Designing a minibinder for a bacterial URI-domain endonuclease

This site posed a mixed chemical problem: a binder had to cover aromatic side chains, meet the polar backbone of a strand and accommodate charged residues nearby. The target was a bacterial putative endonuclease containing a URI domain, and the binder had 74 residues. All structures and outcomes below were computed, and binding was never measured.

Target sequence: MWYVYILRSVDFPDQEYTGSTADLKQRFAAHNAGKSTHTAKFAPWDLLWYCAFPDKHKALEFETYLKSHSGRAFASKRLVQPKLDPGSPASRQIDSE

Starting binder: QSEKEVEKAFDRIFEIAKKYQEEGLSDKEKKEKIKYLEKIGKDYKDNKPLRAIVDAVIYAIKNGITFMQFPRPQ

Predicted starting complex, target first:
């Protein structure tokens, strides 16, 4: 199974991160342990949403969608809880490559 | 297919996934929901993200797996 996921920083709720992995538990722990320069700055992270895909290629297609403007709007409306603090929706998401 | 139609299609898929995971589906309901999901996938065959999620939900229902949940504390 290949997982697509959305994180939100606990301390900086305007910061969201979208990624994919074969091992969600390991990857989520790594983000919170500060093992990625892109996400360490805003740790700790909450896991807001995930989906397990039986096909890696389809998971990567969905991850690409969620990183697009349309996909970010969809995720903000449908997949994640609204932020409690005022701020820009998903506009500060950290893109990896 | 308009962005609004695509969003409504995702909503239908998500509603099925949520009912499956939170309430469960009978064998009859599984057959009905899989058939409905297959029709959505056919109607939106050129929308790769939507097709990907349709296939994921069908796979989960057929195999009795949880696939759209936060990990729970151990």
């Amino acid at each position: 199974m290949w997982y697509v996921y959305i994180l939100r920083s606990v301390d900086f709720p305007d910061q969201e991160y979208t990624g994919s992995t074969a091992d969600l538990k390991q990857r989520f722990a790594a983000h919170n342990a500060g093992k990625s320069t892109h996400t360490a700055k805003f740790a700790p992270w909450d896991l807001l949403w995930y989906c397990a895909f039986p096909d890696k290629h389809k998971a990567l297609e969905f991850e690409t969608y969620l990183k697009s403007h349309s996909g970010r709007a969809f995720a903000s409306k449908r997949l994640v809880q609204p932020k409690l603090d005022p701020g820009s929706p998903a506009s500060r998401q950290i893109d990896s490559e | 297919q308009s962005e609004k139609e695509v969003e409504k299609a995702f909503d239908r898929i998500f509603e099925i996934a949520k009912k499956y995971q939170e309430e469960g589906l009978s064998d009859k309901e599984k057959k009905e929901k899989i058939k409905y999901l297959e029709k959505i996938g056919k109607d939106y065959k050129d929308n790769k993200p939507l097709r990907a999620i349709v296939d994921a939900v069908i796979y989960a229902i057929k195999n009795g797996i949880t696939f759209m949940q936060f990990p729970r504390p151990q």

The binder touched the target through helix 1, helix 3 and a C-terminal loop. Each variant was compared with the baseline, the best design up to that point, and only improvements were carried forward. Target residues are labelled as such; all others are the binder's.

1. In p.Glu7Tyr/p.Lys18Arg, both on helix 1, Glu7 had formed a salt bridge with target Arg78, while Lys18 had no lasting contact. Predicted affinity was essentially unchanged. Tyr7 lay against target Phe74 and Arg78 and hydrogen-bonded to the former's backbone, perhaps just repaying the lost salt bridge.

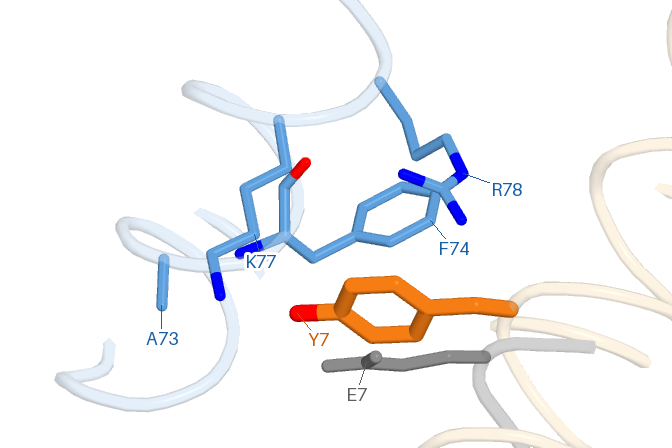
The p.Glu7Tyr site, with the old side chain gray, the new one orange, and target Phe74, Lys77 and Arg78 blue. Here and below, any dashes link polar atoms that lie close in one sampled model; the discussion ignores those that don't recur across predictions.

2. Before p.Lys18Arg/p.Gln69Lys/p.Phe70Ser, loop residues Gln69 and Phe70 had touched target Tyr50 and Trp49, respectively. The variant was predicted to bind about equally well. Lys69 ran along target Leu48, Trp49 and Tyr50 and added hydrogen bonds to the strand's backbone, but Ser70 lost contact, so gain and loss may have cancelled.

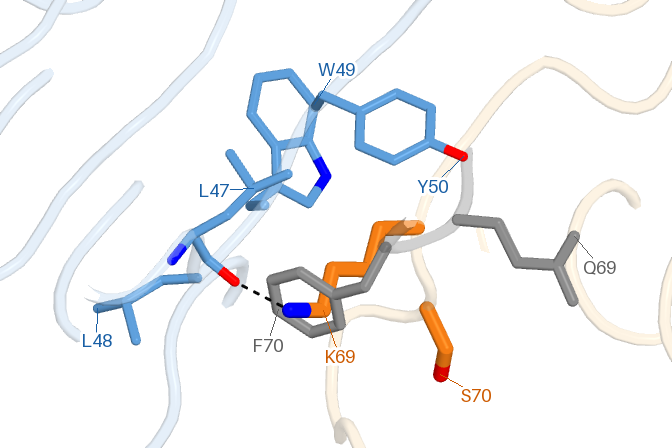
Mutations p.Gln69Lys/p.Phe70Ser beside target Leu47 through Tyr50.

3. With p.Pro49Lys/p.Phe70Leu, helix 3 exchanged a proline resting on target Phe62 and Tyr65, and the loop a ring touching target Trp49. The modelled interface deteriorated. Lys49 retained only target Tyr65 and Leu70 found no stable partner, suggesting poorer coverage of the aromatic surface.

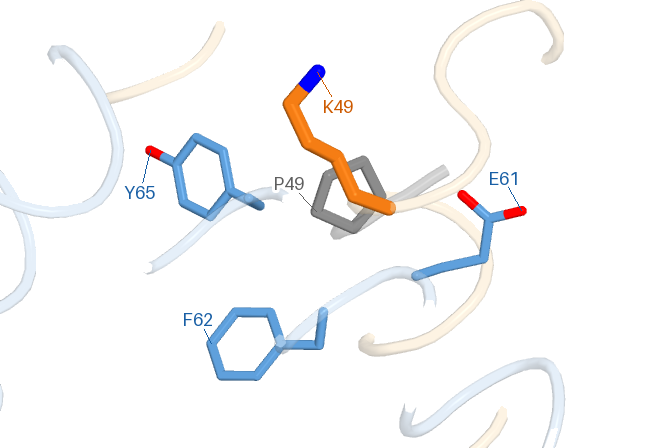
Mutation p.Pro49Lys with target Glu61, Phe62 and Tyr65.

4. The pair p.Ala52Gln/p.Gln69Glu replaced a helix 3 alanine tucked against target Phe53 and Lys58, and the glutamine on target Tyr50. Predicted affinity was much lower. No reliable pose emerged, so contacts could not explain this, although glutamine may have been too large for the alanine's space.

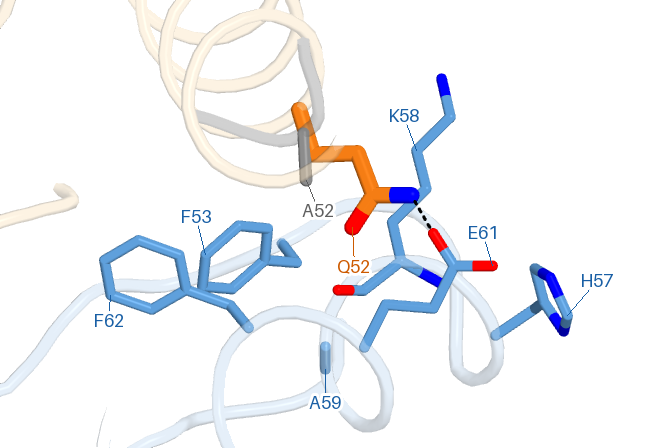
Mutation p.Ala52Gln among target Phe53, Lys58, Glu61 and Phe62.

5. Next, p.Glu7Tyr/p.Gln69Lys revisited the partners of target Arg78 and Tyr50. It was predicted to strengthen binding and became the baseline. Tyr7 contacted target Phe74, Lys77 and Arg78, while Lys69 stretched along target Leu47 through Tyr50, pairing backbones with the last. Both mutations had appeared in neutral variants, so modest gains may have added up, or their earlier companions may have masked a benefit.

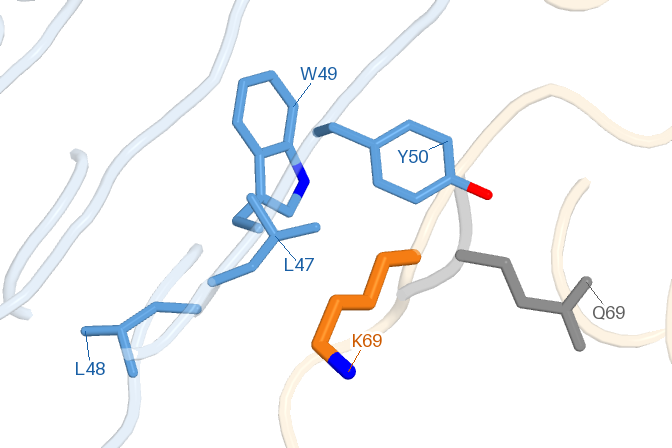
Mutation p.Gln69Lys alongside target Leu47 through Tyr50.

6. In p.Phe10Met/p.Tyr59His/p.Arg72Asn, Phe10 of helix 1 had by now touched only target Phe74, Tyr59 of helix 3 had met target Met1 and Pro54, and loop Arg72 had grazed target Gln81. The modelled interface improved, and all three were kept. Met10 reached target Phe62, Tyr65 and Phe74, His59 retained the tyrosine's partners, and Asn72 was disengaged. Phe14 also gained target Trp49 and Phe62. Flexible methionine plausibly fitted better among the rings, though its effect was not isolated.

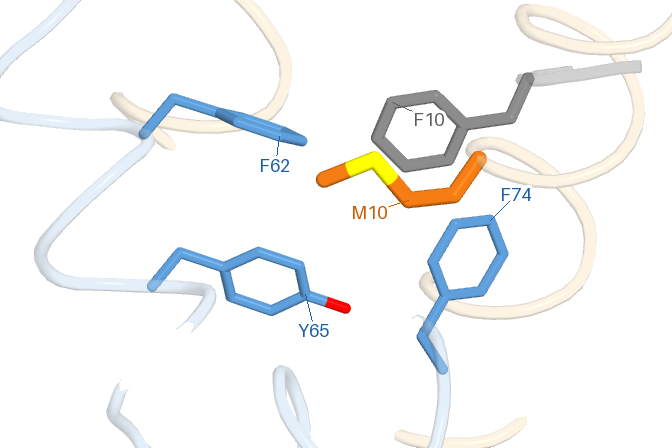
Mutation p.Phe10Met with target Phe62, Tyr65 and Phe74.

7. The mutations p.Phe14Trp/p.Lys69Glu altered a helix 1 ring set among target Trp49, Phe62, Phe74 and Leu79, and the lysine along the strand. This variant was predicted to bind far worse. Trp14 lost target Phe62, and Glu69 engaged only target Tyr50. The indole may have been too bulky, and glutamate too short to reproduce lysine's packing.

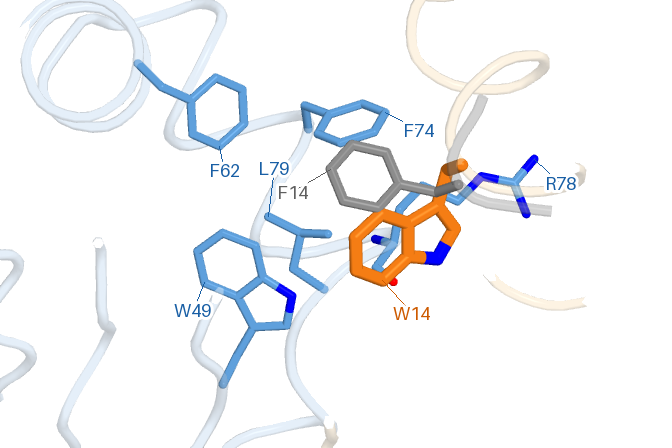
Mutation p.Phe14Trp amid target Trp49, Phe62, Phe74 and Leu79.

8. Before p.Asp11Ala/p.Phe67Leu, Asp11 of helix 1 had formed a salt bridge with target Arg78, and loop Phe67 had touched target Cys51 and paired backbones with target Ala52. Predicted binding stayed level. Leu67 preserved both contacts, while Ala11 gave up the salt bridge, which therefore looked dispensable.

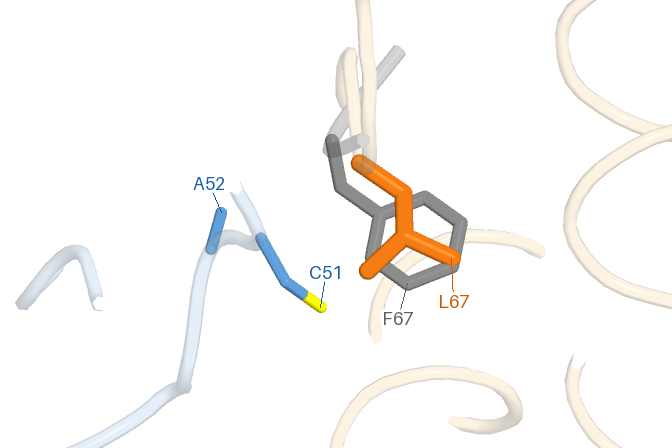
Mutation p.Phe67Leu beside target Cys51 and Ala52.

9. On helix 3, p.Pro49Tyr/p.Ile53Leu changed the proline on target Phe62 and Tyr65 and an isoleucine bridging target Phe53 and Phe62. The modelled interface deteriorated sharply. Tyr49 met target Glu61 and Tyr65, Leu53 kept only target Phe62, and Phe14 lost that same ring. Shape apparently mattered here as well as hydrophobicity.

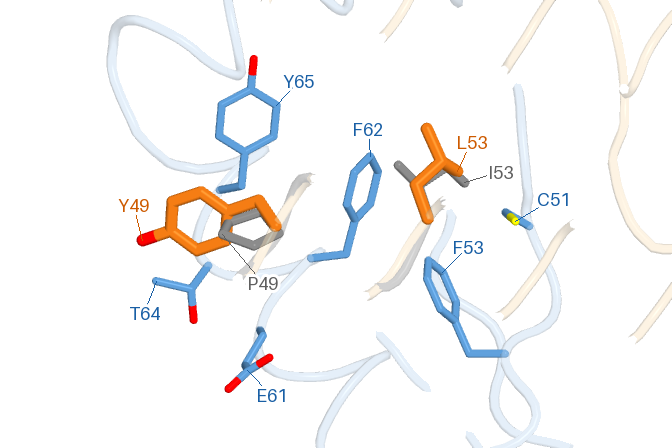
Mutations p.Pro49Tyr/p.Ile53Leu with target Phe53, Glu61, Phe62 and Tyr65.

10. In p.Ala52Glu/p.Phe67Leu/p.Pro71Trp, Ala52 had adjoined target Phe53 and Lys58, Phe67 target Cys51 and Ala52, and loop Pro71 target Leu79. The result was far inferior by the score. Glu52 formed a salt bridge with target Lys58 but left target Phe53, Trp71 turned to target Lys25, Leu47 and Tyr50, and Met68 lost target Trp49. The new contacts seemingly could not replace the original nonpolar packing.

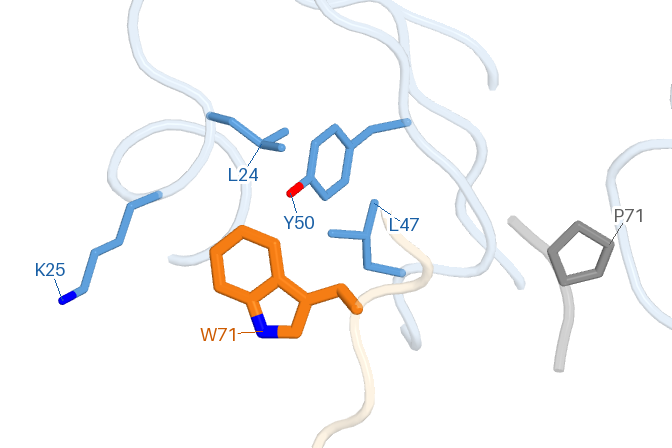
Mutation p.Pro71Trp near target Lys25, Leu47 and Tyr50, with the old binder overlaid on the new pose.

11. The pair p.Met10Glu/p.Lys48Gly replaced the methionine among the target's rings and a helix 3 lysine touching target Glu61. Predicted affinity was lower. Glu10 hydrogen-bonded to target Tyr65 but lost target Phe62, and Gly48 scarcely reached the target. Burying a carboxylate probably carried a cost, and glycine may have loosened the helix.

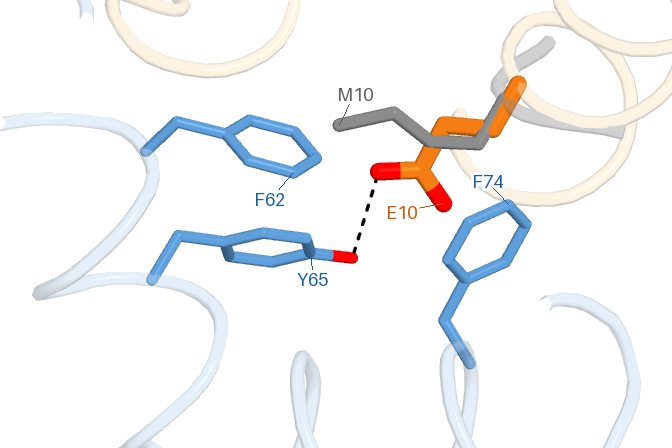
Mutation p.Met10Glu with target Phe62, Tyr65 and Phe74.

12. With p.Asp11Ala/p.Ile65Leu, the aspartate paired with target Arg78 changed alongside a loop isoleucine that grazed target Met1. Predicted affinity was higher, making this the baseline. Both new side chains made only marginal contact, but Glu15 took over the salt bridge to target Arg78 and Glu3 hydrogen-bonded to target Ser70. The benefit may have been indirect, though that hydrogen bond had also appeared in inferior variants.

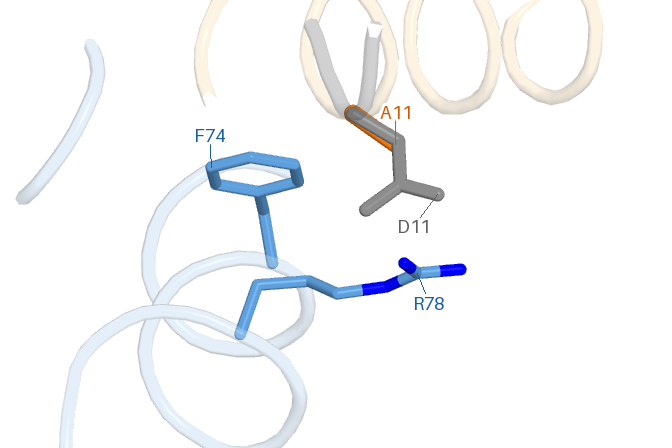
Mutation p.Asp11Ala near target Phe74 and Arg78.

13. Before p.Ala56Phe/p.Phe67Leu/p.Lys69Tyr, Ala56 of helix 3 had sat against target Phe53, with Phe67 and Lys69 along the strand. The combination was predicted to weaken binding greatly. Phe56 spread over target Cys51, Ala52 and Phe53, while Asp55 lost target Lys58 and His59 lost target Pro54. The loop's backbone bonds survived, so the added ring may have nudged helix 3 away.

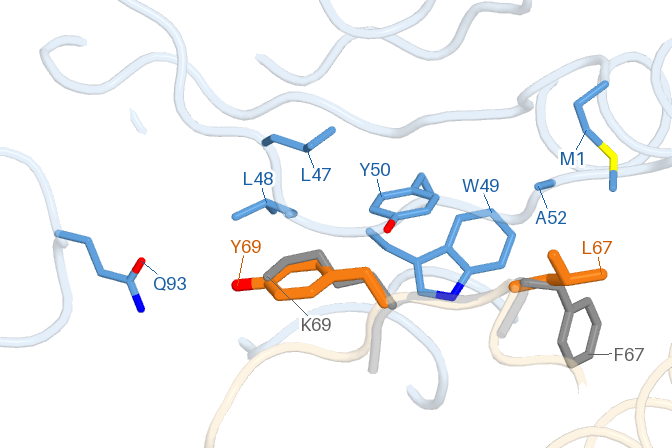
Mutations p.Phe67Leu/p.Lys69Tyr with target Leu48, Trp49, Tyr50 and Ala52.

14. In p.Ile53Leu/p.Phe67Leu, Ile53 had bridged target Phe53 and Phe62, and Phe67 had met target Cys51 and Ala52. The variant was predicted to bind worse. Leu67 held its contacts, but Leu53 again lost target Phe53, and Phe14 lost target Trp49 and Phe62. As Leu67 had been tolerated in variant 8, the altered branching at position 53 was the likelier cause.

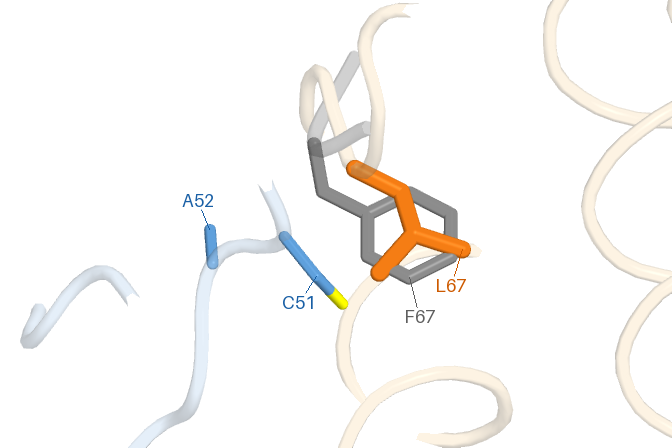
Mutation p.Phe67Leu next to target Cys51 and Ala52.

15. The set p.Phe14Leu/p.Ile53Val/p.Phe67Thr changed those same two residues plus the ring among target Trp49, Phe62, Phe74 and Leu79. Predicted affinity was far lower. Leu14 lost target Trp49 and Phe62, Val53 lost target Phe53, and Thr67 kept only its backbone bond. The smaller side chains probably left the interface underfilled.

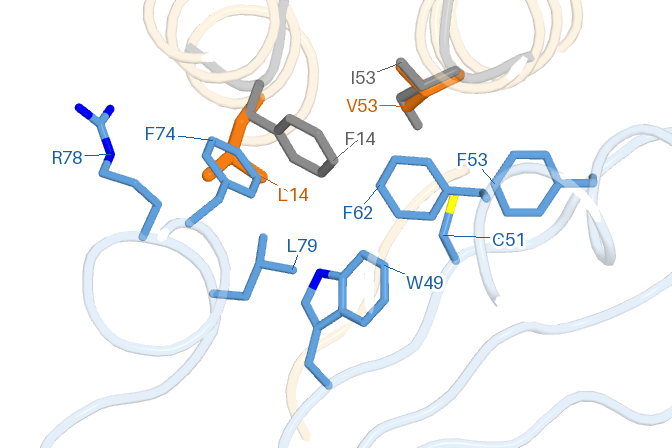
Mutations p.Phe14Leu/p.Ile53Val among target Trp49, Phe53, Phe62 and Phe74.

16. Before p.Glu3Ile/p.Met68Arg, Glu3 of helix 1 had hydrogen-bonded to target Ser70, and loop Met68 had covered target Trp49 and Cys51. The modelled interface deteriorated severely. Both replacements merely brushed the target, the binder shifted, and Phe67 lost its backbone bond to target Ala52. A charge in methionine's nonpolar place plausibly unseated the loop.

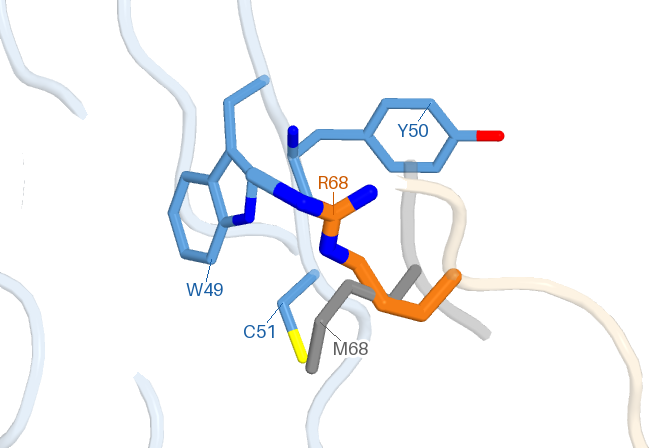
Mutation p.Met68Arg beside target Trp49, Tyr50 and Cys51.

17. In p.Tyr7Pro/p.Ala56Trp/p.His59Ser, Tyr7 had engaged target Phe74 and Arg78, Ala56 target Phe53, and His59 target Pro54. This was predicted to bind much worse. Trp56 gained target Pro54 and a hydrogen bond to the backbone of target Ala52, but Pro7 and Ser59 largely lost contact. Proline may have disturbed helix 1, and bulk at position 56 again coincided with Asp55 leaving target Lys58.

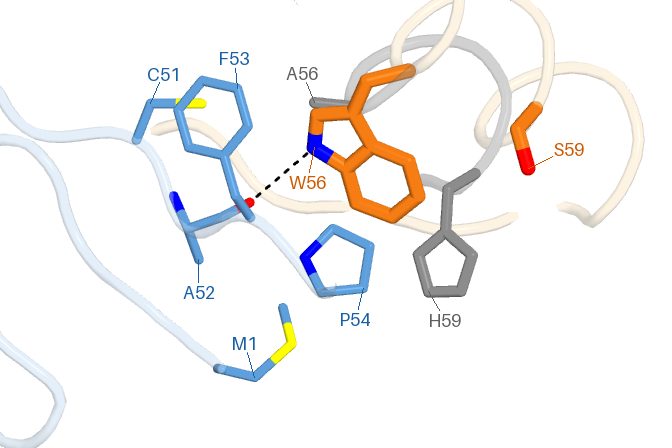
Mutations p.Ala56Trp/p.His59Ser with target Ala52, Phe53 and Pro54.

18. The pair p.Met10Ile/p.Leu65Glu replaced the methionine on target Phe62, Tyr65 and Phe74 and the leucine skimming target Met1. It was predicted to weaken binding substantially. Ile10 missed target Phe62, Glu65 had no lasting partner, and Tyr7 lost target Arg78. Like glutamate earlier, isoleucine seemed to lack methionine's nonpolar reach, though Glu65 may have contributed.

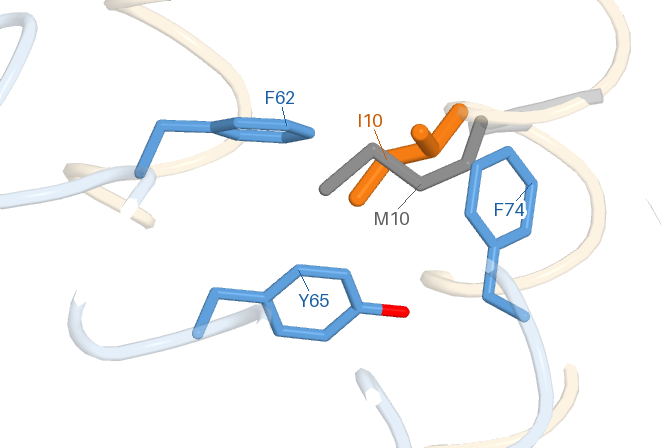
Mutation p.Met10Ile with target Phe62, Tyr65 and Phe74.

The best design was variant 12, which carried p.Glu7Tyr/p.Phe10Met/p.Asp11Ala/p.Tyr59His/p.Ile65Leu/p.Gln69Lys/p.Arg72Asn. Its interface was modelled with confidence, and it was predicted to bind far better than the start.

Final binder: QSEKEVYKAMARIFEIAKKYQEEGLSDKEKKEKIKYLEKIGKDYKDNKPLRAIVDAVIHAIKNGLTFMKFPNPQ

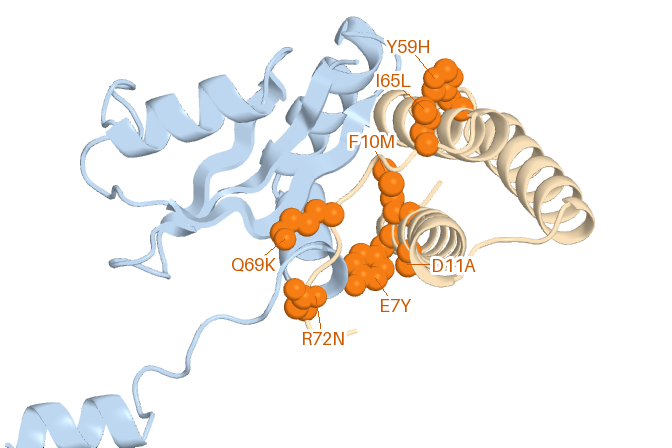
The final complex, with the target pale blue, the binder pale orange and side chains differing from the start as orange spheres.

Because mutations always came in groups, preferences at single positions remain inferences. The predictions favored closely fitted nonpolar side chains over target Trp49, Phe53, Phe62, Tyr65 and Phe74: flexible Met10, aromatic Phe14, compact Pro49, beta-branched Ile53 and small Ala52 and Ala56. Along the target's strand, they favored backbone pairing through positions 67 and 69, with hydrophobic Met68 and long Lys69. At the rim, Tyr7 and acidic Glu15 suited target Arg78. They disfavored variants that enlarged positions 52 or 56, reshaped 14, 49 or 53, or placed an acid at 10 or 69 or arginine at 68.